Interviewer: The target is the bacterial mRNA interferase toxin YafQ: MRTIEYSTRFKKDYKRESKGQYRKTLDADLEAVLSLLLSDTPLPTKYKDHILIGNWGNYRECHIKPDLLLIYQLPDENTLSLARLGSHSELFS

The starting design is a 93-residue minibinder: GEAETNRRFIALLRRAISLVRNDAPPAAFERLARDGQSFVDSLADDDNPANDDRGLAAIQFNILAKEIEAGFSDDGKRAFVLQFKQLLATAQQ

A model of the two together, with the target as the first chain:
Amino acid sequence: MRTIEYSTRFKKDYKRESKGQYRKTLDADLEAVLSLLLSDTPLPTKYKDHILIGNWGNYRECHIKPDLLLIYQLPDENTLSLARLGSHSELFS
Amino acid sequence: GEAETNRRFIALLRRAISLVRNDAPPAAFERLARDGQSFVDSLADDDNPANDDRGLAAIQFNILAKEIEAGFSDDGKRAFVLQFKQLLATAQQ
Repeated sequence: MRTIEYSTRFKKDYKRESKGQYRKTLDADLEAVLSLLLSDTPLPTKYKDHILIGNWGNYRECHIKPDLLLIYQLPDENTLSLARLGSHSELFS
Repeated sequence: GEAETNRRFIALLRRAISLVRNDAPPAAFERLARDGQSFVDSLADDDNPANDDRGLAAIQFNILAKEIEAGFSDDGKRAFVLQFKQLLATAQQ
């Protein structure tokens, strides 16, 4: 099972989303997806999990909700690195 | 106040580490997860940066309880202990 690393930017994203429109479900949604990623369980199709390219090479993105994205990385077999959390507009504008 | 809130957080982290190290039964981890959620629910609605670690720790307590219920590996136990020790070190600064 992997160790979680949180970037400084991810912590700021988490704080913002914890006070936003998804605040009532955010922690449960994160728990569900993080449990799967920590155990290397394939994400169900609903998460639309995929690799990113370009400046985000070696990162992955999944959809915790249709417009709530988690950007993360699996840099080695023992680490889950959380990079960003937010809407498409928040993360890519 | 903040000093008391921080002492409560430190106590939760120490308890989590102790439960893992002593191979506590699943019910103890479920209680830890509930107490972590109650702790987070009691936090003041301010912009205190320390609350980010507190919220993320509560998510990890829930994941830990589920992993213990499902049959936890020694590598997984070590990963959570390392994670909680890192949070503890930050909280004690």

How does it sit on the toxin?

Designer: Every structure and outcome here is computed, with variants ranked by how a prediction model scores their interface, not by measurement. The binder's third helix does most of the touching. Its L56, I59 and I63 lie along a target surface that includes Y6, Y14, L30, L34 and L38, while its D53 and K66 form salt bridges with target K11 and E31. An acidic binder loop, D45 to D47, meets target K15 and K19, and the fourth helix reaches target M1 and I4.

Interviewer: What does I to M at position 59 do?

Designer: It scores below the start. In the third helix, isoleucine nestles among target Y14, D27, L30 and E31. With methionine there is no reliable pose, so I can only infer that a compact, branched side chain fits better than a long, flexible one.

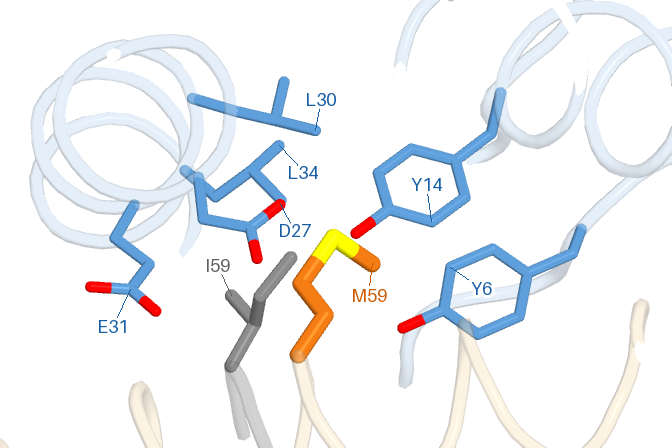
I to M at position 59, with the old side chain gray, the new one orange, and target residues including Y14, D27, L30 and E31 blue. Throughout, dashed lines are the polar contacts of just the one model drawn; only those that persist from model to model count as bonds in the text.

Interviewer: And E to D at position 67?

Designer: It scores level with the start, which stays. Glutamate reaches from the third helix to target M1, whereas the shorter aspartate only grazes M1 and S35. The hydrogen bond to target Y6 passes from binder Q60 to D53.

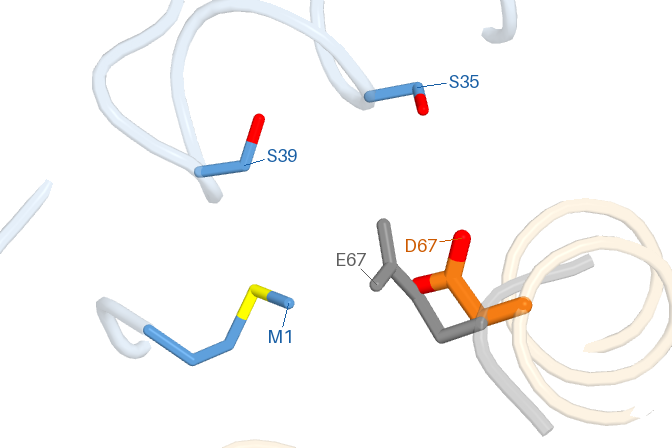
E to D at position 67, near target M1, S35 and S39.

Interviewer: N to D at position 51?

Designer: No real change. The asparagine, also in the third helix, has no consistent partner, and aspartate merely brushes target K15, apparently too lightly for the opposite charges to help.

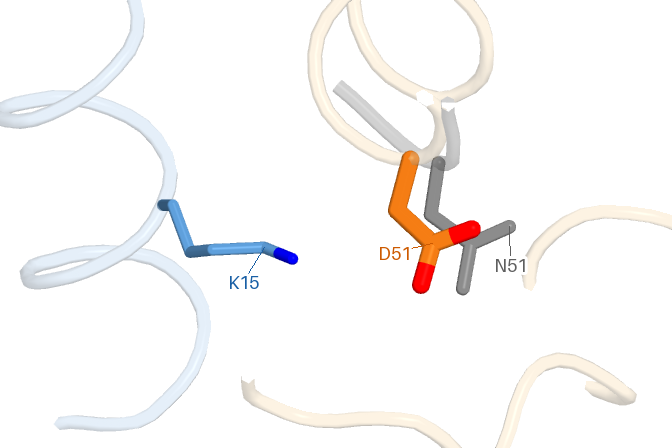
N to D at position 51, beside target K15.

Interviewer: In the fourth helix, what about F to M at position 80?

Designer: It ties with the start. Both side chains rest against target M1, suggesting that this nonpolar contact needs no ring.

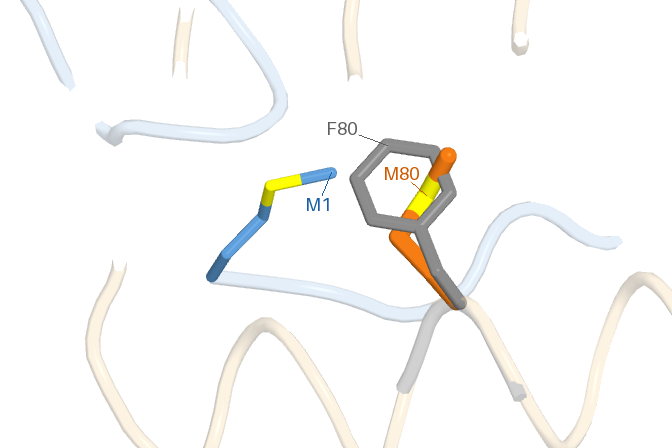
F to M at position 80, beside target M1.

Interviewer: And F to Y at position 80?

Designer: Level again. Tyrosine keeps the contact with target M1. Binder D46 and D47 lose their bonds to target K15 and K19, while binder D52 gains a salt bridge to K19, which may compensate.

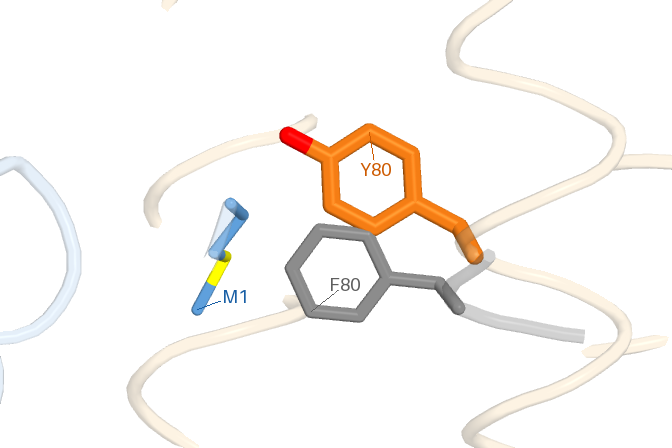
F to Y at position 80 near target M1, with the old binder laid onto the new pose.

Interviewer: What happens with I to Y at position 63?

Designer: That variant scores far below the start. Isoleucine fits against E31, L34, S35 and L38 on a target helix, and with tyrosine the binder cannot be placed with confidence. The large ring probably lacks room between the helices.

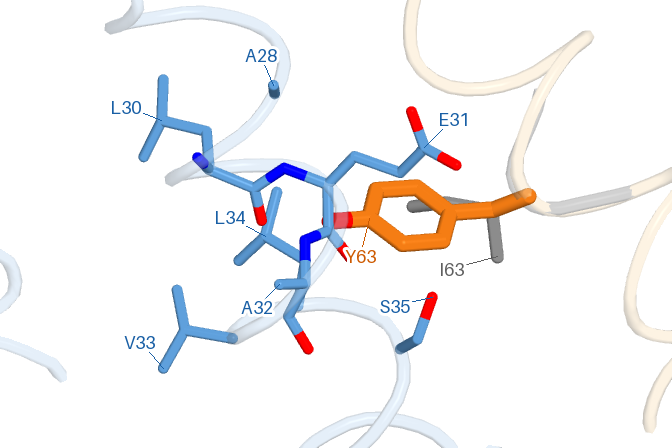
I to Y at position 63, laid onto the earlier design's pose near target E31, L34 and S35.

Interviewer: In the loop, D to N at position 45?

Designer: About the same as the start. Removing the charge removes a salt bridge to target K19, so that pairing seems dispensable.

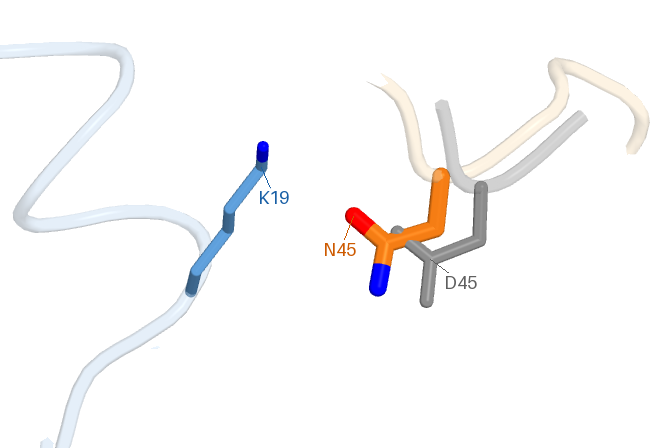
D to N at position 45, near target K19.

Interviewer: How does L to Y at position 56 fare?

Designer: It falls far below the start. Leucine lies against target Y6 and Y14, while tyrosine yields no trustworthy pose. Another ring may crowd the two already there.

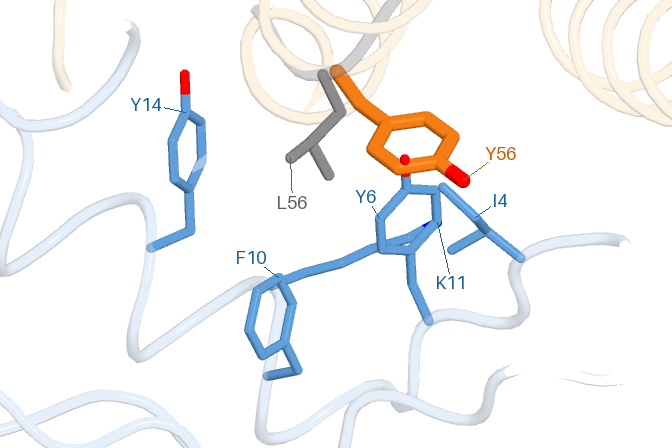
L to Y at position 56, laid onto the earlier design's pose near target Y6, F10 and Y14.

Interviewer: And L to V at position 56?

Designer: This one scores even with the start, so leucine stays. Valine touches target Y6 and K11 instead of Y6 and Y14. The pose shifts, and a backbone hydrogen bond from binder L43 to target K19 appears as the D46 and D47 bonds disappear. The site seems to accommodate a smaller side chain more readily than a larger one.

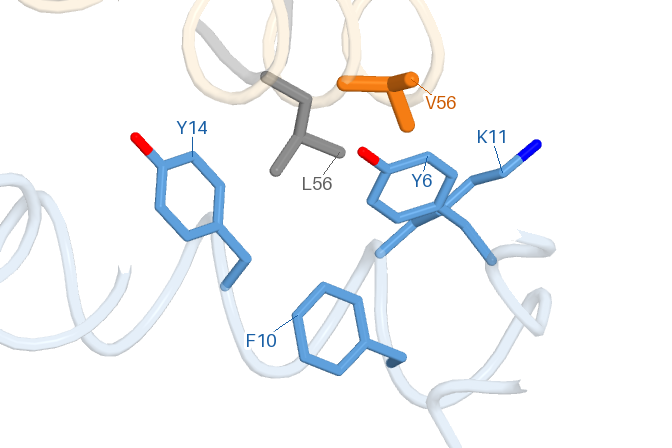
L to V at position 56, among target Y6, F10, K11 and Y14.

Interviewer: D to N at position 46?

Designer: Essentially unchanged, so the start remains the best design so far. A backbone hydrogen bond to target K19 fades to a glancing contact, at no evident cost.

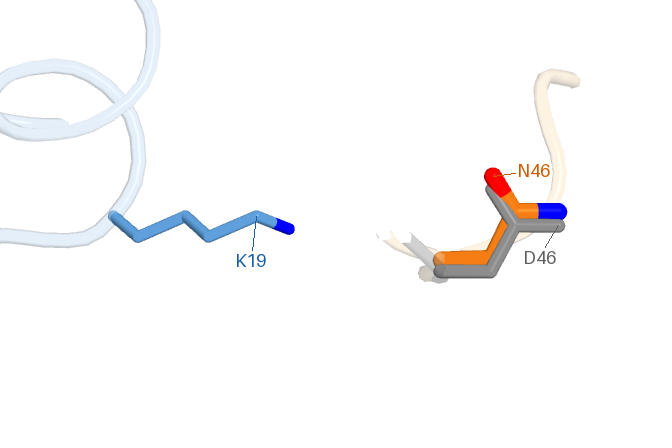
D to N at position 46, near target K19.

Interviewer: What about D to V at position 52?

Designer: It scores far above the start and becomes the best design so far. In the third helix, aspartate leans on target K15 without a salt bridge, whereas valine contacts both K11 and K15. Lysine has a long hydrocarbon stem beneath its charge, and a nonpolar side chain probably suits those stems better. Binder N62 also gains a hydrogen bond to target E31.

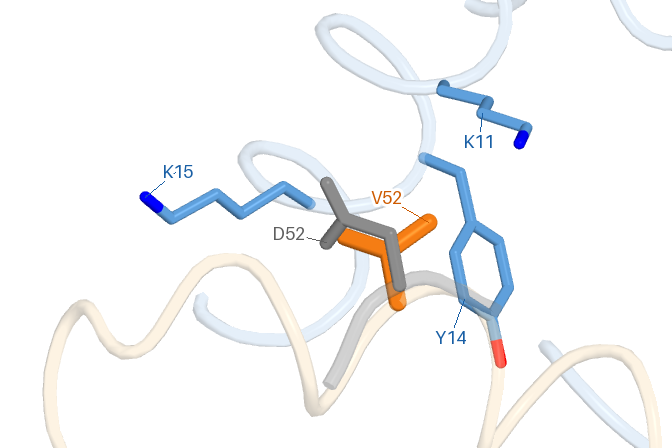
D to V at position 52, among target K11, Y14 and K15.

Interviewer: With V52 in place, what does E to D at position 67 do?

Designer: It scores above the best design so far and is kept. As before, aspartate largely withdraws from target M1, binder D53 takes over the hydrogen bond to target Y6, and binder Q60 meets target I4. Here V52 also trades target K15 for Y14. Since the same swap is neutral without valine, the benefit may come from how valine settles, though the contacts leave that open.

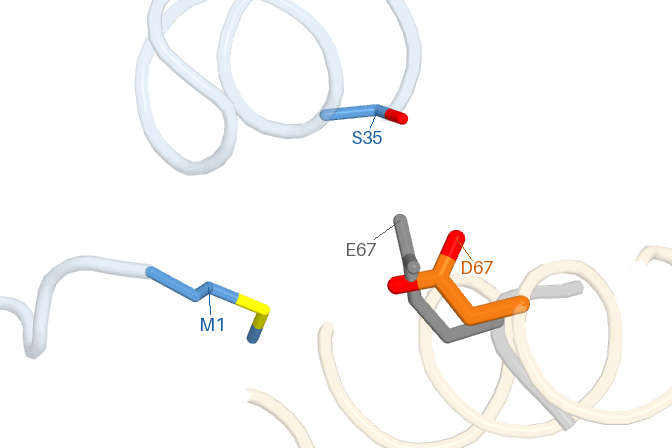
E to D at position 67, near target M1 and S35.

Interviewer: G to N at position 1?

Designer: The ranking holds steady, and glycine stays. Neither residue at this end of the binder makes lasting contact with the target.

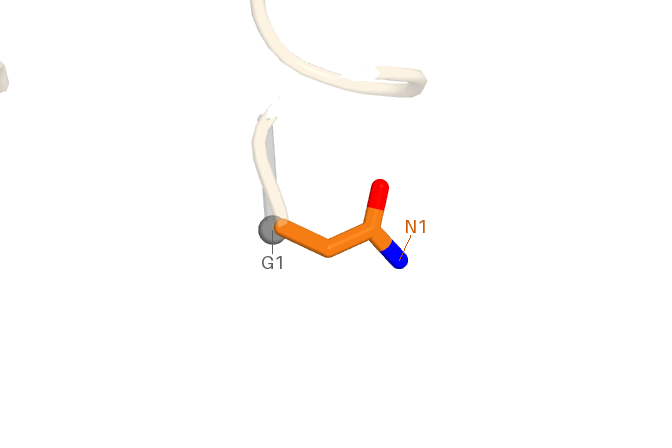
G to N at position 1, with no target residue close enough to draw.

Interviewer: And I to A at position 63?

Designer: It scores far below the best design so far. Isoleucine here contacts target E31, L34 and S35, while alanine only skims E31 and S35. Several polar bonds go too, including binder N62's to target E31. Alanine likely underfills a space that tyrosine overfills.

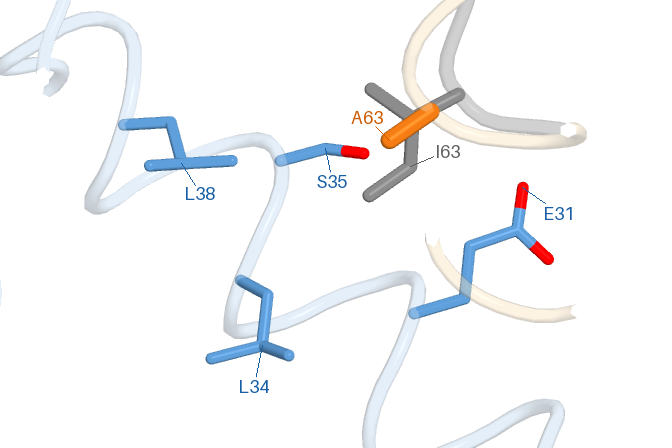
I to A at position 63, facing target E31, L34, S35 and L38.

Interviewer: T to D at position 90?

Designer: A tie, so threonine stays. Neither side chain engages the target steadily from this part of the fourth helix. Binder D45's salt bridge to target K19 disappears, again without a clear penalty.

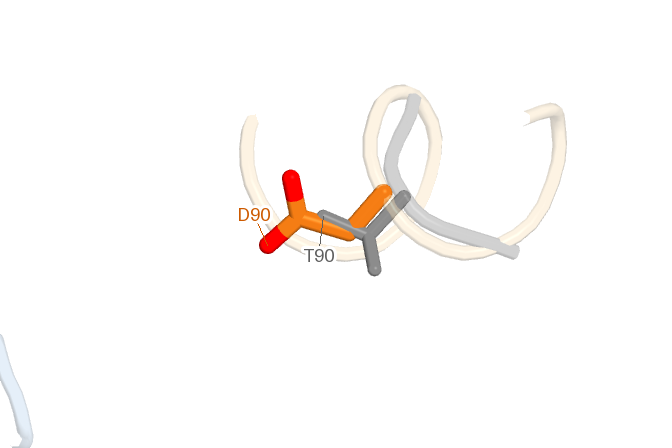
T to D at position 90, with no target residue close enough to draw.

Interviewer: What about K to R at position 66?

Designer: That swap scores below the best design so far and is dropped. Both residues form a salt bridge from the third helix to target E31, so the contacts don't explain the loss.

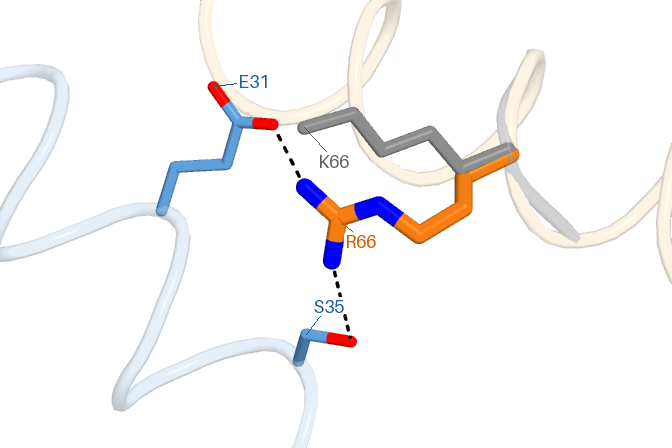
K to R at position 66, near target E31 and S35.

Interviewer: And L to F at position 87?

Designer: It scores above the best design so far and is carried forward. Leucine hardly reaches target Y6 from the fourth helix, but phenylalanine sits against it, plausibly adding a favorable contact between aromatic rings. Binder V52 and I63 regain target K15 and L38, respectively, although a few contacts go, including binder D53's hydrogen bond to Y6.

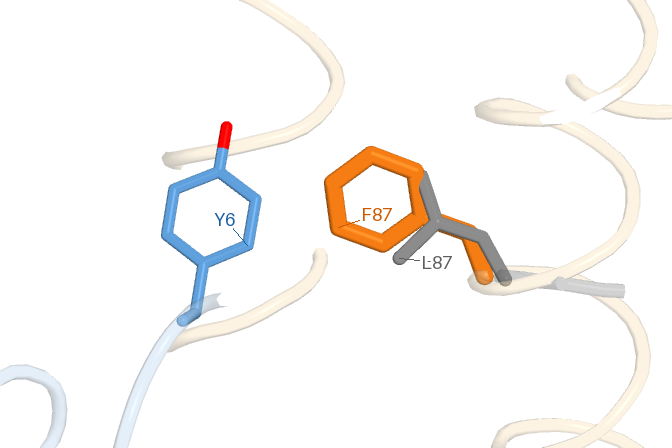
L to F at position 87, beside target Y6.

Interviewer: Which design comes out best overall?

Designer: The one combining D to V at position 52, E to D at position 67 and L to F at position 87. It scores far above the start, with a confidently predicted interface: GEAETNRRFIALLRRAISLVRNDAPPAAFERLARDGQSFVDSLADDDNPANVDRGLAAIQFNILAKDIEAGFSDDGKRAFVLQFKQFLATAQQ

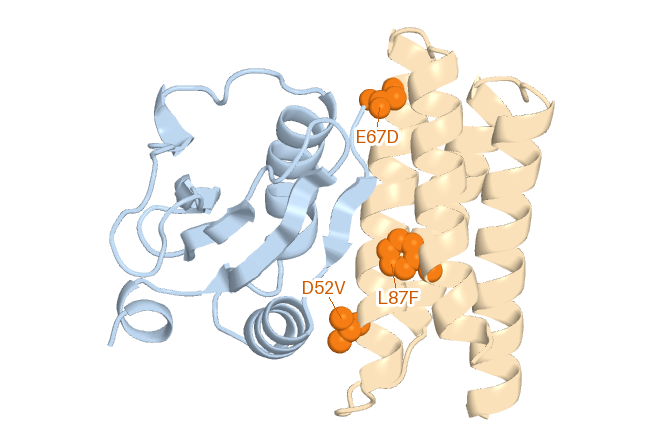
The whole final complex, with the target pale blue, the binder pale orange and the side chains that differ from the start as orange spheres.

Interviewer: So what does this target want from a binder?

Designer: The predictions favor a stripe of branched, nonpolar side chains along the third helix: valine at 52 against target K11, Y14 and K15, leucine or valine at 56 by target Y6, and isoleucine at 59 and 63 against the target helix spanning D27 to L38. Around that stripe they prefer phenylalanine at 87 to reach Y6, lysine over arginine at 66 to pair with target E31, and aspartate at 67 once V52 is present. Position 80 accepts phenylalanine, methionine or tyrosine, and the individual charges at 45 and 46 matter little. They argue against tyrosine at 56 or 63, methionine at 59, and a side chain as small as alanine at 63.